# Side-chain substitutions in an antibody Fv modelled against a cyanobacterial propeller protein

## The starting design

The starting design was an antibody Fv of 220 residues, modelled on a looped surface of a two-component regulator propeller domain-containing protein from Cyanophyceae. The target sequence may represent a single domain of that protein. All structures and outcomes described here were computed, and none was tested experimentally.

Target sequence: MRSLLAINRDESEQVWVGTSQGLYIGNVDNWELIPELENRVITALVWDRNNSSLWVGTDRGLFCLLSQGNSWKINEFNIHNSGLGANRVTALTISTGEHKETKLWVGTPSGLSCYTY

Starting design: VH: EVQLQESGPSLVKPSQTLSLTCSVTGDFGTKYSWSWIRKFPGNKLEYMGYINSNGGTYYHPSLKSRISITRDTSKNQYYLQLNSVTTEDTATYYCARYPDGYWGQGTSVTVSS VL: DIVLTQSPATLSVTPGDSVSLSCRASQSVYDELHWYQQKSHESPRLLIKYAKTLQSGIPSRFSGSGSGTDFTLSINSVETEDFGMYFCQQDATLPLTFGGGTKLEIK

In silico complex, binder last:
Amino acid sequence: MRSLLAINRDESEQVWVGTSQGLYIGNVDNWELIPELENRVITALVWDRNNSSLWVGTDRGLFCLLSQGNSWKINEFNIHNSGLGANRVTALTISTGEHKETKLWVGTPSGLSCYTY
Amino acid sequence: EVQLQESGPSLVKPSQTLSLTCSVTGDFGTKYSWSWIRKFPGNKLEYMGYINSNGGTYYHPSLKSRISITRDTSKNQYYLQLNSVTTEDTATYYCARYPDGYWGQGTSVTVSS
Amino acid sequence: DIVLTQSPATLSVTPGDSVSLSCRASQSVYDELHWYQQKSHESPRLLIKYAKTLQSGIPSRFSGSGSGTDFTLSINSVETEDFGMYFCQQDATLPLTFGGGTKLEIK
């Protein structure tokens, strides 16, 4: 187990568990693997409450899981489609800028990137 | 299904700018990086850089002072400009789409007086 | 830059032989190591993606193994159409880098 994140949405608590074998969502009794992240080492998790989305750092790419009702839209970001210098994400955090914009800070072996949205 | 084809001059004089075009048939879509790669005499490959679907670019640090990669989405083309060439820039130049790894046939460029 | 070192530089075999080609990375590329074949006057052709995943249309005699820094491309029972250049490529970290290649030639 590499990371743990608990969030409360609507009427239920969701727990996200990042492991060396992928990302799981569940509660005490039920766990589901997120298939798109199977066999990826999960290195960081951060929740963006304002956009109802989970940012997931892995050893091979950065993922955004956007809540869409009972499902998740999953977008991958990597060296080919973003400004990342390496696909291994080592750290994630979110801050709010002076104009209330959301800033995602991404650490990789190649350095620090900031994405404003 | 995608096809990539390089075009441009086969001979360029030292100190001039090398300009190449990659013409893309098929999906010139929004999820790819559009790369230039060259193969030197002796079969050494060097990644030169890309332009991605958002217009963002990456250039190899050794080339960044003299390389430019641009695109024209209305023509399904992207371009390489390499300024101030020397004989060491003699190579076969390839365009390629990533991450799925489709390459063109390559075009041979000689830099000579 | 991540250096990919391929060995041997040349591999001379008779059709029907089984061969293994090596690629070693100077630092971990995890599973983001890919194998290409290039025959004379042709575009490079992607054979194996992510170290082990055989691409559509590639014969099953090709297989890949390894992770981290040590990778192998195997050809079980080489056919005459398999002779040519083989190179590895990583896209874990920019810039993308390539191995020096292994030439597979007829003995």
């Amino acid at each position: 187990m590499r990371s743990l994140l608990a969030i409360n949405r609507d009427e239920s608590e969701q727990v996200w568990v990042g492991t060396s074998q992928g990302l799981y969502i569940g509660n005490v009794d039920n766990w589901e693997l997120i298939p798109e992240l199977e066999n990826r080492v999960i290195t960081a998790l951060v929740w963006d409450r304002n956009n109802s989305s989970l940012w997931v750092g892995t050893d091979r790419g950065l993922f955004c899981l956007l809540s869409q009702g009972n499902s998740w839209k999953i977008n991958e970001f990597n060296i080919h489609n973003s400004g990342l210098g390496a696909n291994r994400v080592t750290a994630l955090t979110i801050s709010t800028g002076e104009h209330k914009e959301t800033k995602l800070w991404v650490g990789t072996p190649s350095g620090l990137s900031c994405y404003t949205y | 299904e995608v096809q990539l084809q390089e075009s441009g001059p086969s001979l360029v004089k030292p100190s001039q700018t090398l300009s190449l075009t990659c013409s893309v048939t098929g999906d010139f879509g929004t999820k790819y990086s559009w790369s230039w790669i060259r193969k030197f005499p002796g079969n050494k490959l060097e990644y030169m850089g890309y332009i991605n679907s958002n217009g963002g670019t990456y250039y190899h640090p050794s080339l960044k002072s003299r390389i430019s990669i641009t695109r024209d989405t209305s023509k399904n083309q992207y371009y390489l400009q390499l300024n101030s060439v020397t004989t060491e820039d003699t190579a076969t130049y390839y365009c390629a789409r990533y991450p799925d790894g489709y390459w063109g046939q390559g075009t041979s460029v000689t830099v000579s007086s | 830059d991540i250096v990919l070192t391929q060995s041997p530089a040349t591999l001379s075999v008779t059709p029907g032989d089984s061969v293994s080609l090596s690629c070693r990375a100077s630092q971990s590329v995890y599973d983001e190591l890919h194998w290409y074949q290039q025959k004379s006057h042709e575009s490079p052709r992607l054979l194996i993606k992510y170290a082990k995943t055989l691409q559509s249309g590639i014969p099953s005699r090709f297989s890949g193994s390894g992770s981290g820094t040590d990778f192998t491309l195997s050809i079980n029972s080489v056919e005459t159409e398999d002779f040519g250049m083989y190179f590895c490529q990583q896209d874990a970290t920019l810039p993308l880098t390539f191995g020096g290649g292994t030439k597979l030639e007829i003995k």

Numbering runs sequentially along each chain and follows no antibody convention. Target His80 lay between the two antibody chains, hydrogen bonded to heavy Ser33 and light Asp91 and packed against heavy Ser33, Tyr98 and Pro99 and light Leu96. Heavy Tyr50 hydrogen bonded to the backbone of target Ile79 and Ser82, while light residues 91 to 94 ran alongside target Gly85 to Asn87. Light Tyr30 met target Arg88, and light Asp31, Glu32 and Tyr50 gathered around target Arg60.

A script chose the substitutions. Each trial was built on, and compared with, the best design up to that point, called the reference.

## Trial 1: light Leu94 to Ile

Changing light Leu94 to Ile in CDR-L3 scored below the reference. Leucine had packed against target Ile79 and made a backbone hydrogen bond with target Gly85. Isoleucine kept that bond but packed against Gly85 instead, and light Asp91 gained packing with target His80. Because isoleucine branches nearer the backbone, it may have been poorly shaped to reach Ile79. Leucine was retained.

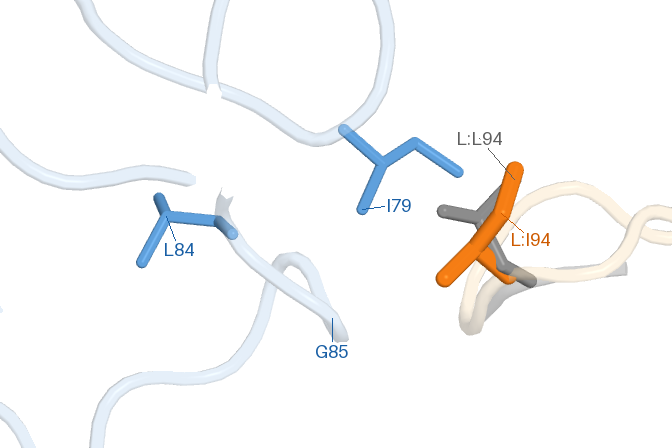
Light Leu94 to Ile, with the old side chain in gray, the new one in orange and target Ile79, Leu84 and Gly85 in blue. Throughout, dashed lines are the polar contacts of just the one model drawn; the text counts only contacts that most of the models share.

## Trial 2: light Thr93 to Asn

The neighboring substitution, light Thr93 to Asn, was predicted to be tolerated, scoring about level with the reference. Threonine had rested on target Ala86, whereas asparagine only grazed target Ile79, Gly85, Ala86 and Ser110. Light Leu94 gained packing against Gly85. The threonine contact appeared dispensable, but asparagine offered no advantage and was not adopted.

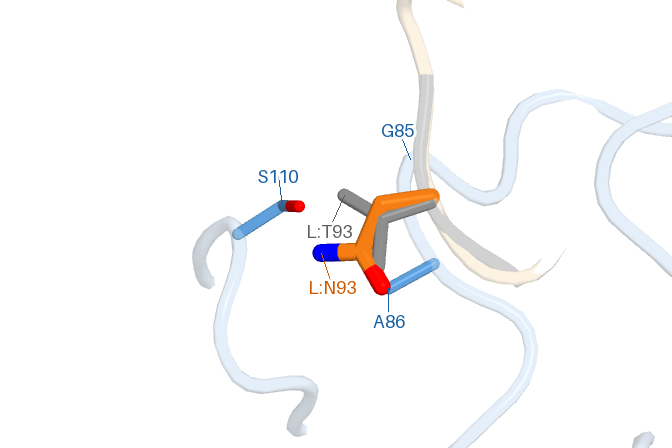
Light Thr93 to Asn, shown with target Gly85, Ala86 and Ser110.

## Trial 3: heavy Asn52 to Asp

Predicted binding was weaker with heavy Asn52 changed to Asp in CDR-H2. Asparagine had lightly touched target His80, Asn81 and Ser82. Aspartate packed against Asn81, and heavy Tyr50 gained contact with His80, so the contacts alone did not explain the decline. Placing a negative charge at the interface without a salt bridge may have been costly. Asparagine stayed.

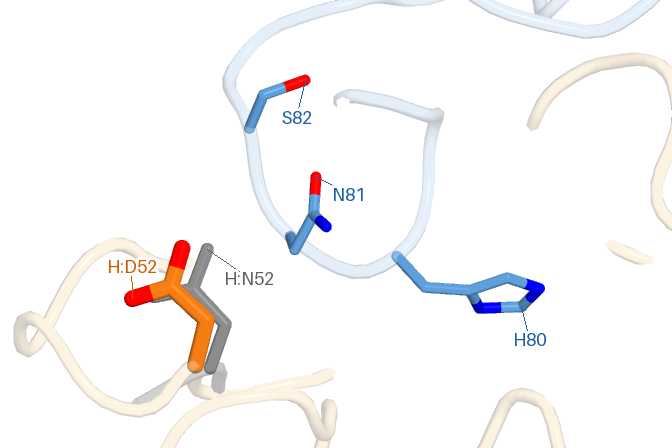
Heavy Asn52 to Asp, beside target His80, Asn81 and Ser82.

## Trial 4: heavy Pro99 to Gly

Replacing heavy Pro99 with Gly in CDR-H3 was predicted to be severely damaging. Proline had packed against target His80, but the variant could not be placed on the target with confidence. Glycine removes both the ring and its restraint on the backbone, so the loop may have lost its shape as well as a contact. The reference was unchanged.

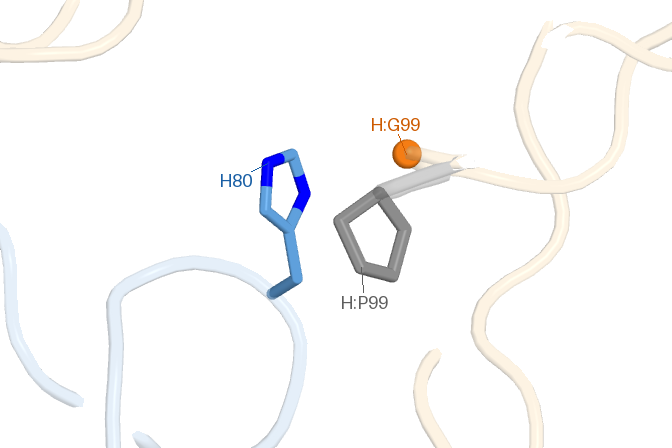
Heavy Pro99 to Gly near target His80, with the variant laid onto the earlier design's pose.

## Trial 5: heavy Lys31 to Ser

Heavy Lys31 to Ser, in CDR-H1, left predicted binding essentially unchanged. Both side chains merely brushed target Asn81, suggesting that length and charge mattered little at this peripheral position. Lysine was kept.

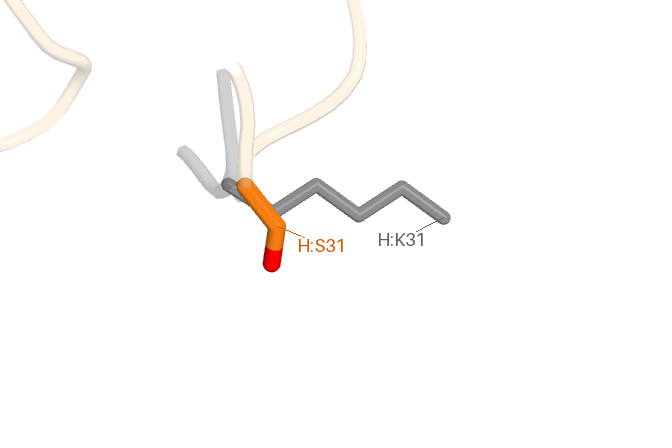
Heavy Lys31 to Ser, with no target residue close enough to be drawn.

## Trial 6: light Tyr30 to Lys and light Asp91 to Asn

Together, light Tyr30 to Lys and light Asp91 to Asn were computed to be favorable. In CDR-L1, tyrosine had packed against and hydrogen bonded to target Arg88. Lysine took different partners, packing against target Asp59 and Arg60, forming a salt bridge with Asp59 and hydrogen bonding to the backbone of target Asn39.

In CDR-L3, asparagine preserved the aspartate's hydrogen bond to target His80 and its backbone bond to target Asn87, and it also packed against His80. Heavy Tyr50 gained packing with that histidine, while light Leu96 lost it. A neutral amide may be easier to bury than a carboxylate, but the gain could not be assigned to either substitution. Both were carried forward.

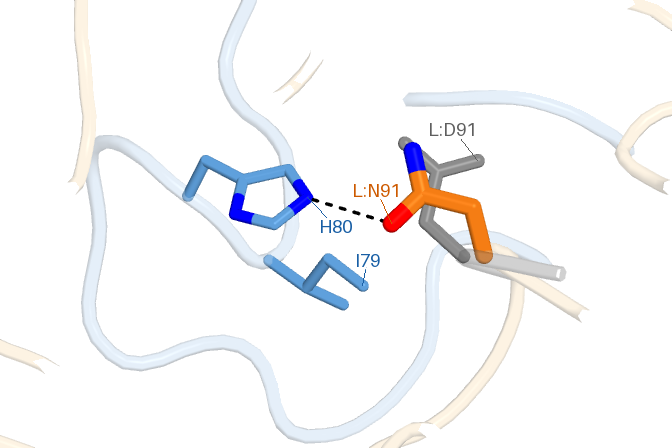
Light Asp91 to Asn, shown with target Ile79 and His80.

## Trial 7: light Leu94 to His

With light Leu94 changed to His, the design scored far below the reference. Leucine's packing on target Ile79 and backbone bond to target Gly85 gave way to a model with no reliable binding position. A flat, polar ring was plausibly a poor replacement at a site where even isoleucine had fallen short. Leucine again remained.

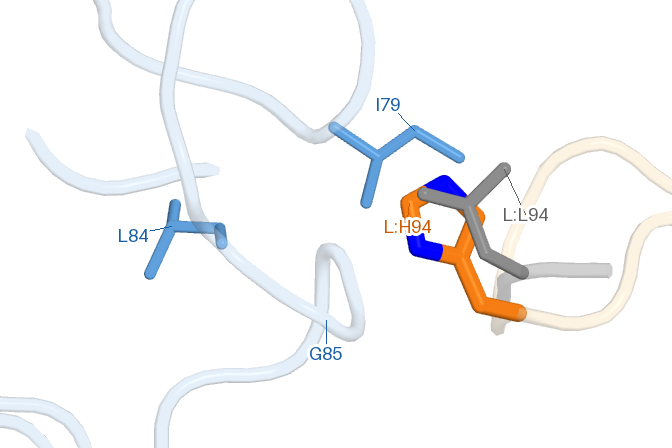
Light Leu94 to His, beside target Ile79, Leu84 and Gly85.

## Trial 8: light Thr93 to Met

Light Thr93 to Met was predicted to be advantageous. Methionine maintained the packing on target Ala86 and extended to target Pro109 in another loop. Its long, flexible, nonpolar side chain probably covered a hydrophobic patch that the shorter, polar threonine and asparagine could not span. This design became the reference.

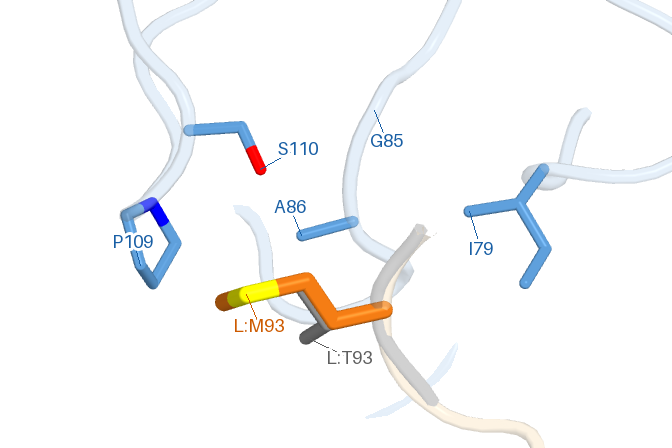
Light Thr93 to Met, among target Ile79, Gly85, Ala86, Pro109 and Ser110.

## Trial 9: heavy Ser33 to Asn and light Ala92 to Asp

The combination of heavy Ser33 to Asn and light Ala92 to Asp was expected to hurt binding considerably. Each position kept its own contacts, heavy Asn33 packing and hydrogen bonding with target His80 and light Asp92 bonding backbone to backbone with target Asn87. Light Met93 even gained contact with target Ser110.

The losses lay elsewhere. In the reference, heavy Asn52 and Asn54 by now hydrogen bonded to the backbone of target His80 and Asn81, respectively. These bonds disappeared, as did the packing of light Glu32 against Asn87. Either larger side chain could have displaced its neighbors, and neither was kept.

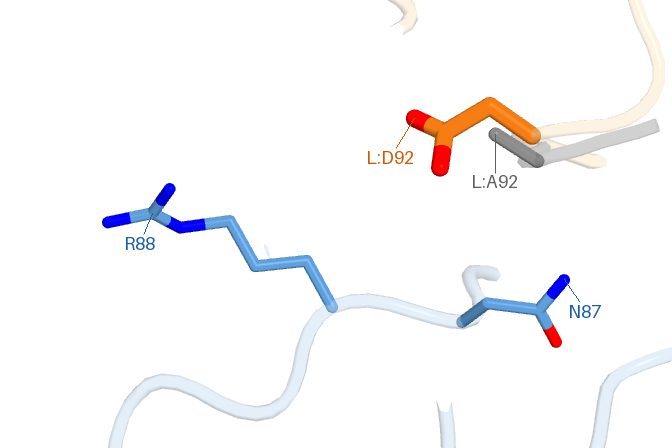
Light Ala92 to Asp, shown with target Asn87 and Arg88.

## Trial 10: heavy Tyr50 to Val and heavy Tyr98 to Ile

Predicted binding was much weaker when heavy Tyr50 to Val was paired with heavy Tyr98 to Ile. Both tyrosines had packed against target His80, and Tyr50 had also packed on target Ile79 and bonded to the backbone of Ile79 and Ser82. Neither replacement held a lasting contact with the target.

The hydrogen bond from heavy Ser33 moved to the backbone of His80, and the bonds from heavy Asn52 and Asn54 were lost. The smaller aliphatic side chains apparently could not enclose the histidine, although their separate effects were unresolved. Both tyrosines stayed.

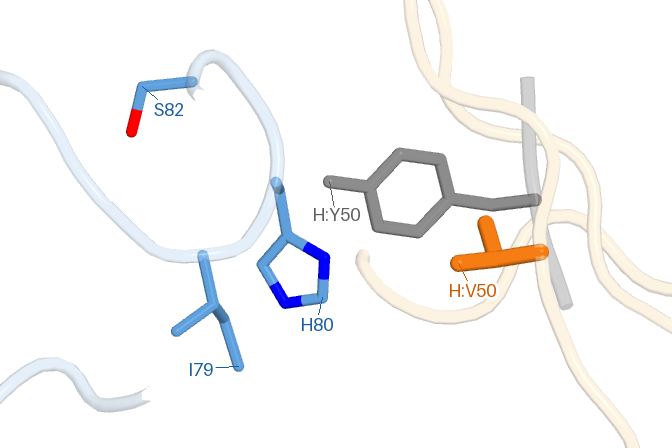
Heavy Tyr50 to Val, beside target Ile79, His80 and Ser82.

## Trial 11: heavy Pro99 to Glu and light Tyr50 to Gly

Heavy Pro99 to Glu, made with light Tyr50 to Gly, was computed to be highly unfavorable. In the reference, the proline only grazed target His80, while the CDR-L2 tyrosine packed against target Arg60. The variant yielded no dependable model of the complex. This was consistent with a structural role for proline, as in trial 4, but removal of the tyrosine may also have contributed. Both substitutions were discarded.

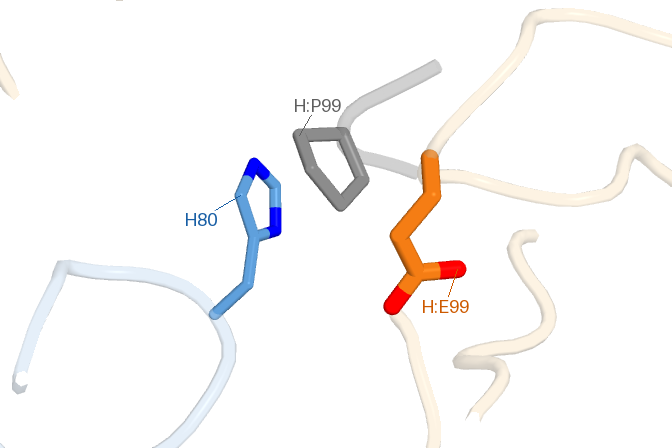
Heavy Pro99 to Glu near target His80, with the variant superimposed on the earlier design's pose.

## Trial 12: heavy Tyr98 to Gln and light Glu32 to Asp

A design carrying heavy Tyr98 to Gln and light Glu32 to Asp scored below the reference. Glutamine still packed against target His80, though without an aromatic face. Aspartate preserved the glutamate's hydrogen bond to target Asn87 but lost its packing against target Arg60 and Asn87, as might follow from a side chain one methylene shorter. Either change could have been responsible, and neither was adopted.

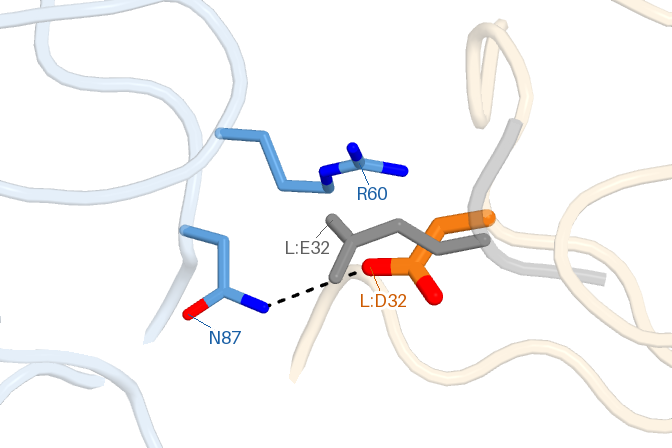
Light Glu32 to Asp, shown with target Arg60 and Asn87.

## Trial 13: light Asp31 to Asn

Light Asp31 to Asn, in CDR-L1, was expected to hurt binding. The salt bridge with target Arg60 was reduced to simple packing. Light Tyr50 also lost contact with that arginine, and heavy Asn52 lost its bond to the backbone of target His80. Since the two side chains are nearly the same shape, the negative charge was probably what mattered. Aspartate was retained.

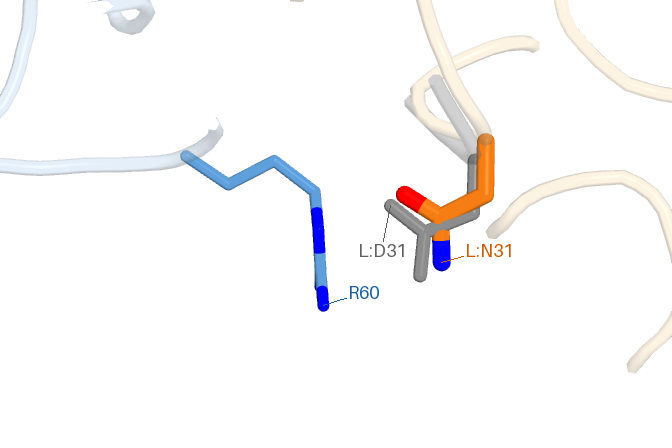
Light Asp31 to Asn, beside target Arg60.

## Trial 14: heavy Asn52 to Phe and light Leu94 to Phe

Introducing heavy Asn52 to Phe together with light Leu94 to Phe was predicted to be very damaging. Asparagine had bonded to the backbone of target His80, and leucine had engaged target Ile79 and Gly85. With both replaced, the placement of the Fv became uncertain. A phenyl ring cannot supply the amide's hydrogen bond, and either ring may have been too bulky. The reference stood.

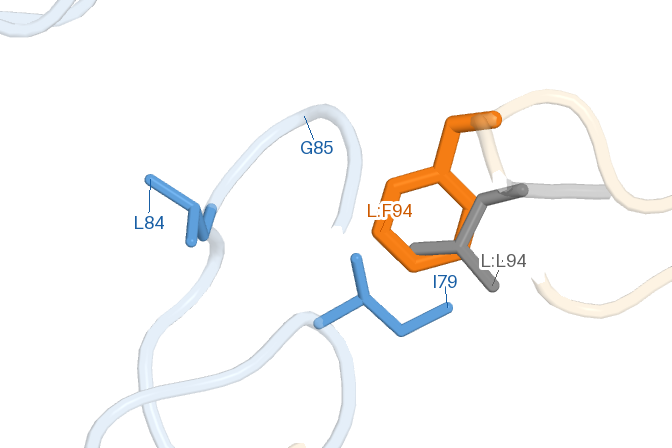
Light Leu94 to Phe, shown with target Ile79, Leu84 and Gly85.

## Trial 15: heavy Tyr98 to Asn

On its own, heavy Tyr98 to Asn was computed to be unfavorable. Asparagine still packed against target His80, but the bond from heavy Asn52 to that residue's backbone was lost. Together with the isoleucine and glutamine variants, this suggested that a broad aromatic ring supported the histidine better than smaller side chains did. Tyrosine was kept.

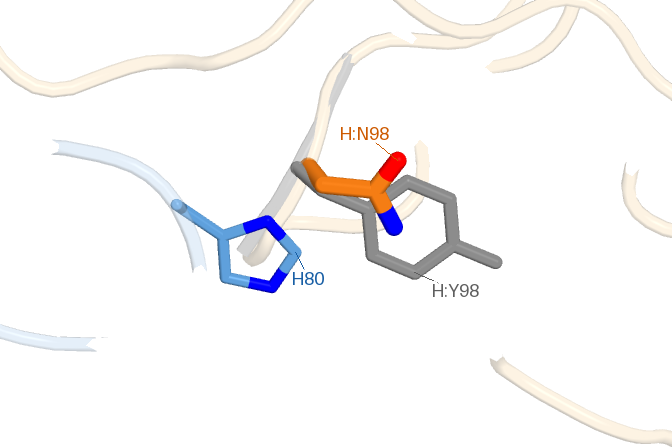
Heavy Tyr98 to Asn, beside target His80.

## Trial 16: light Ala92 to Ile

Predicted binding was far weaker after light Ala92 was changed to Ile. The backbone bond to target Asn87 survived, but light Glu32 no longer packed against Asn87, and heavy Asn52 lost its bond to target His80. The same losses had accompanied aspartate at this position in trial 9, which pointed to limited room for either a charged or a nonpolar side chain. Alanine remained.

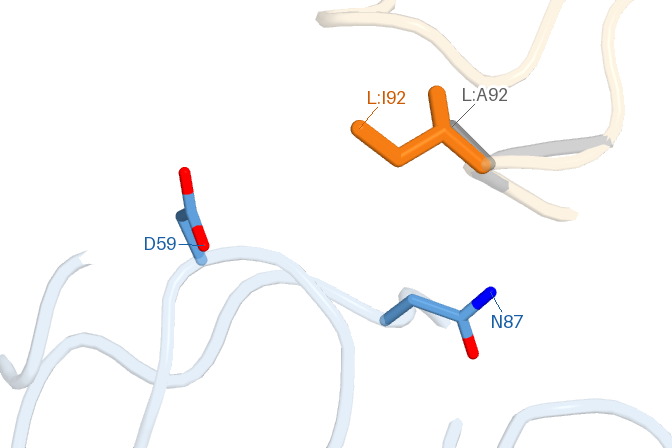
Light Ala92 to Ile, shown with target Asp59 and Asn87.

## Trial 17: light Lys30 to Thr

Light Lys30 to Thr scored above the reference. Threonine kept the packing against target Asp59 and Arg60 but gave up the salt bridge to Asp59 and the hydrogen bond to the backbone of target Asn39. Light Tyr50 also lost its packing on Arg60. These losses did not account for the gain, although removing a flexible positive side chain from beside the arginine may have helped. Threonine was carried forward.

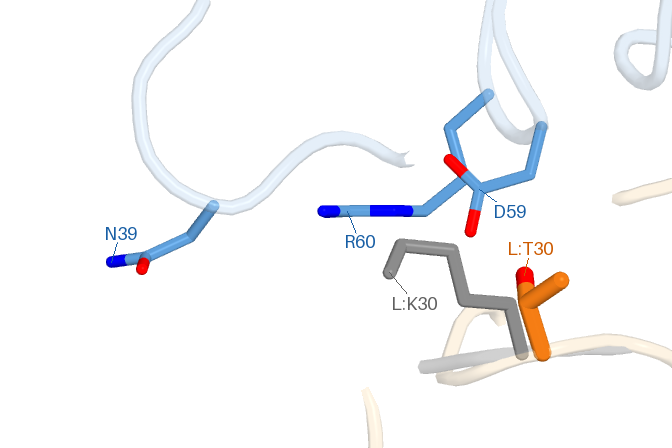
Light Lys30 to Thr, among target Asn39, Asp59 and Arg60.

## The resulting design

The best design was that of trial 17, which scored far above the start and had a confidently predicted interface. Its heavy chain was unchanged, and its light chain carried Tyr30 to Thr, Asp91 to Asn and Thr93 to Met.

Final design: VH: EVQLQESGPSLVKPSQTLSLTCSVTGDFGTKYSWSWIRKFPGNKLEYMGYINSNGGTYYHPSLKSRISITRDTSKNQYYLQLNSVTTEDTATYYCARYPDGYWGQGTSVTVSS VL: DIVLTQSPATLSVTPGDSVSLSCRASQSVTDELHWYQQKSHESPRLLIKYAKTLQSGIPSRFSGSGSGTDFTLSINSVETEDFGMYFCQQNAMLPLTFGGGTKLEIK

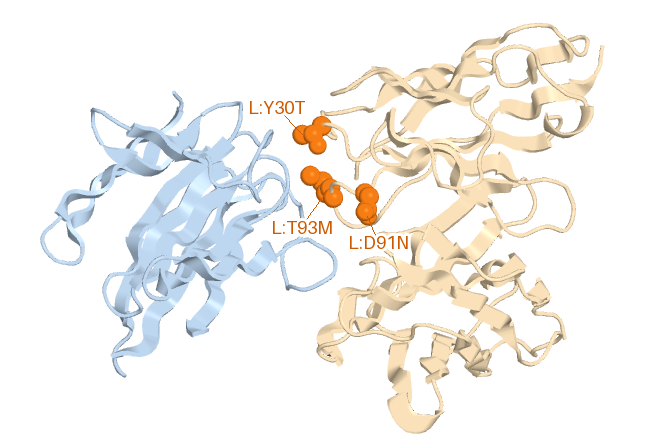
The whole final complex, with the target in pale blue, the binder in pale orange and the side chains that differ from the start as orange spheres.

## What the target asked of a binder

The predictions favored enclosing target His80 with aromatic and small polar side chains. Heavy Tyr50 and Tyr98 supplied the rings, heavy Ser33 and light Asn91 bonded to the histidine, and heavy Asn52 and Asn54 held the backbone of His80 and Asn81. Heavy Pro99 appeared important, perhaps for loop shape. Of these positions, heavy 33, 50 and 54 and light 91 were never varied alone, so their requirements were less certain.

Along CDR-L3, the models favored backbone pairing with target Gly85 and Asn87, a small residue at light 92, a long nonpolar one at light 93 to reach target Pro109, and leucine at light 94 against target Ile79. Near target Arg60, they favored a negative charge at light 31, a compact neutral residue at light 30 and, more tentatively, the full length of glutamate at light 32.

The changes to avoid, according to the predictions, were added bulk at light 92, rings or early branching at light 94, aspartate at heavy 52, and loss of the heavy Tyr98 ring, heavy Pro99 or the charge on light Asp31. Salt bridges were not uniformly valuable, since the one to target Arg60 appeared worth keeping while the design scored better after giving up the one to target Asp59.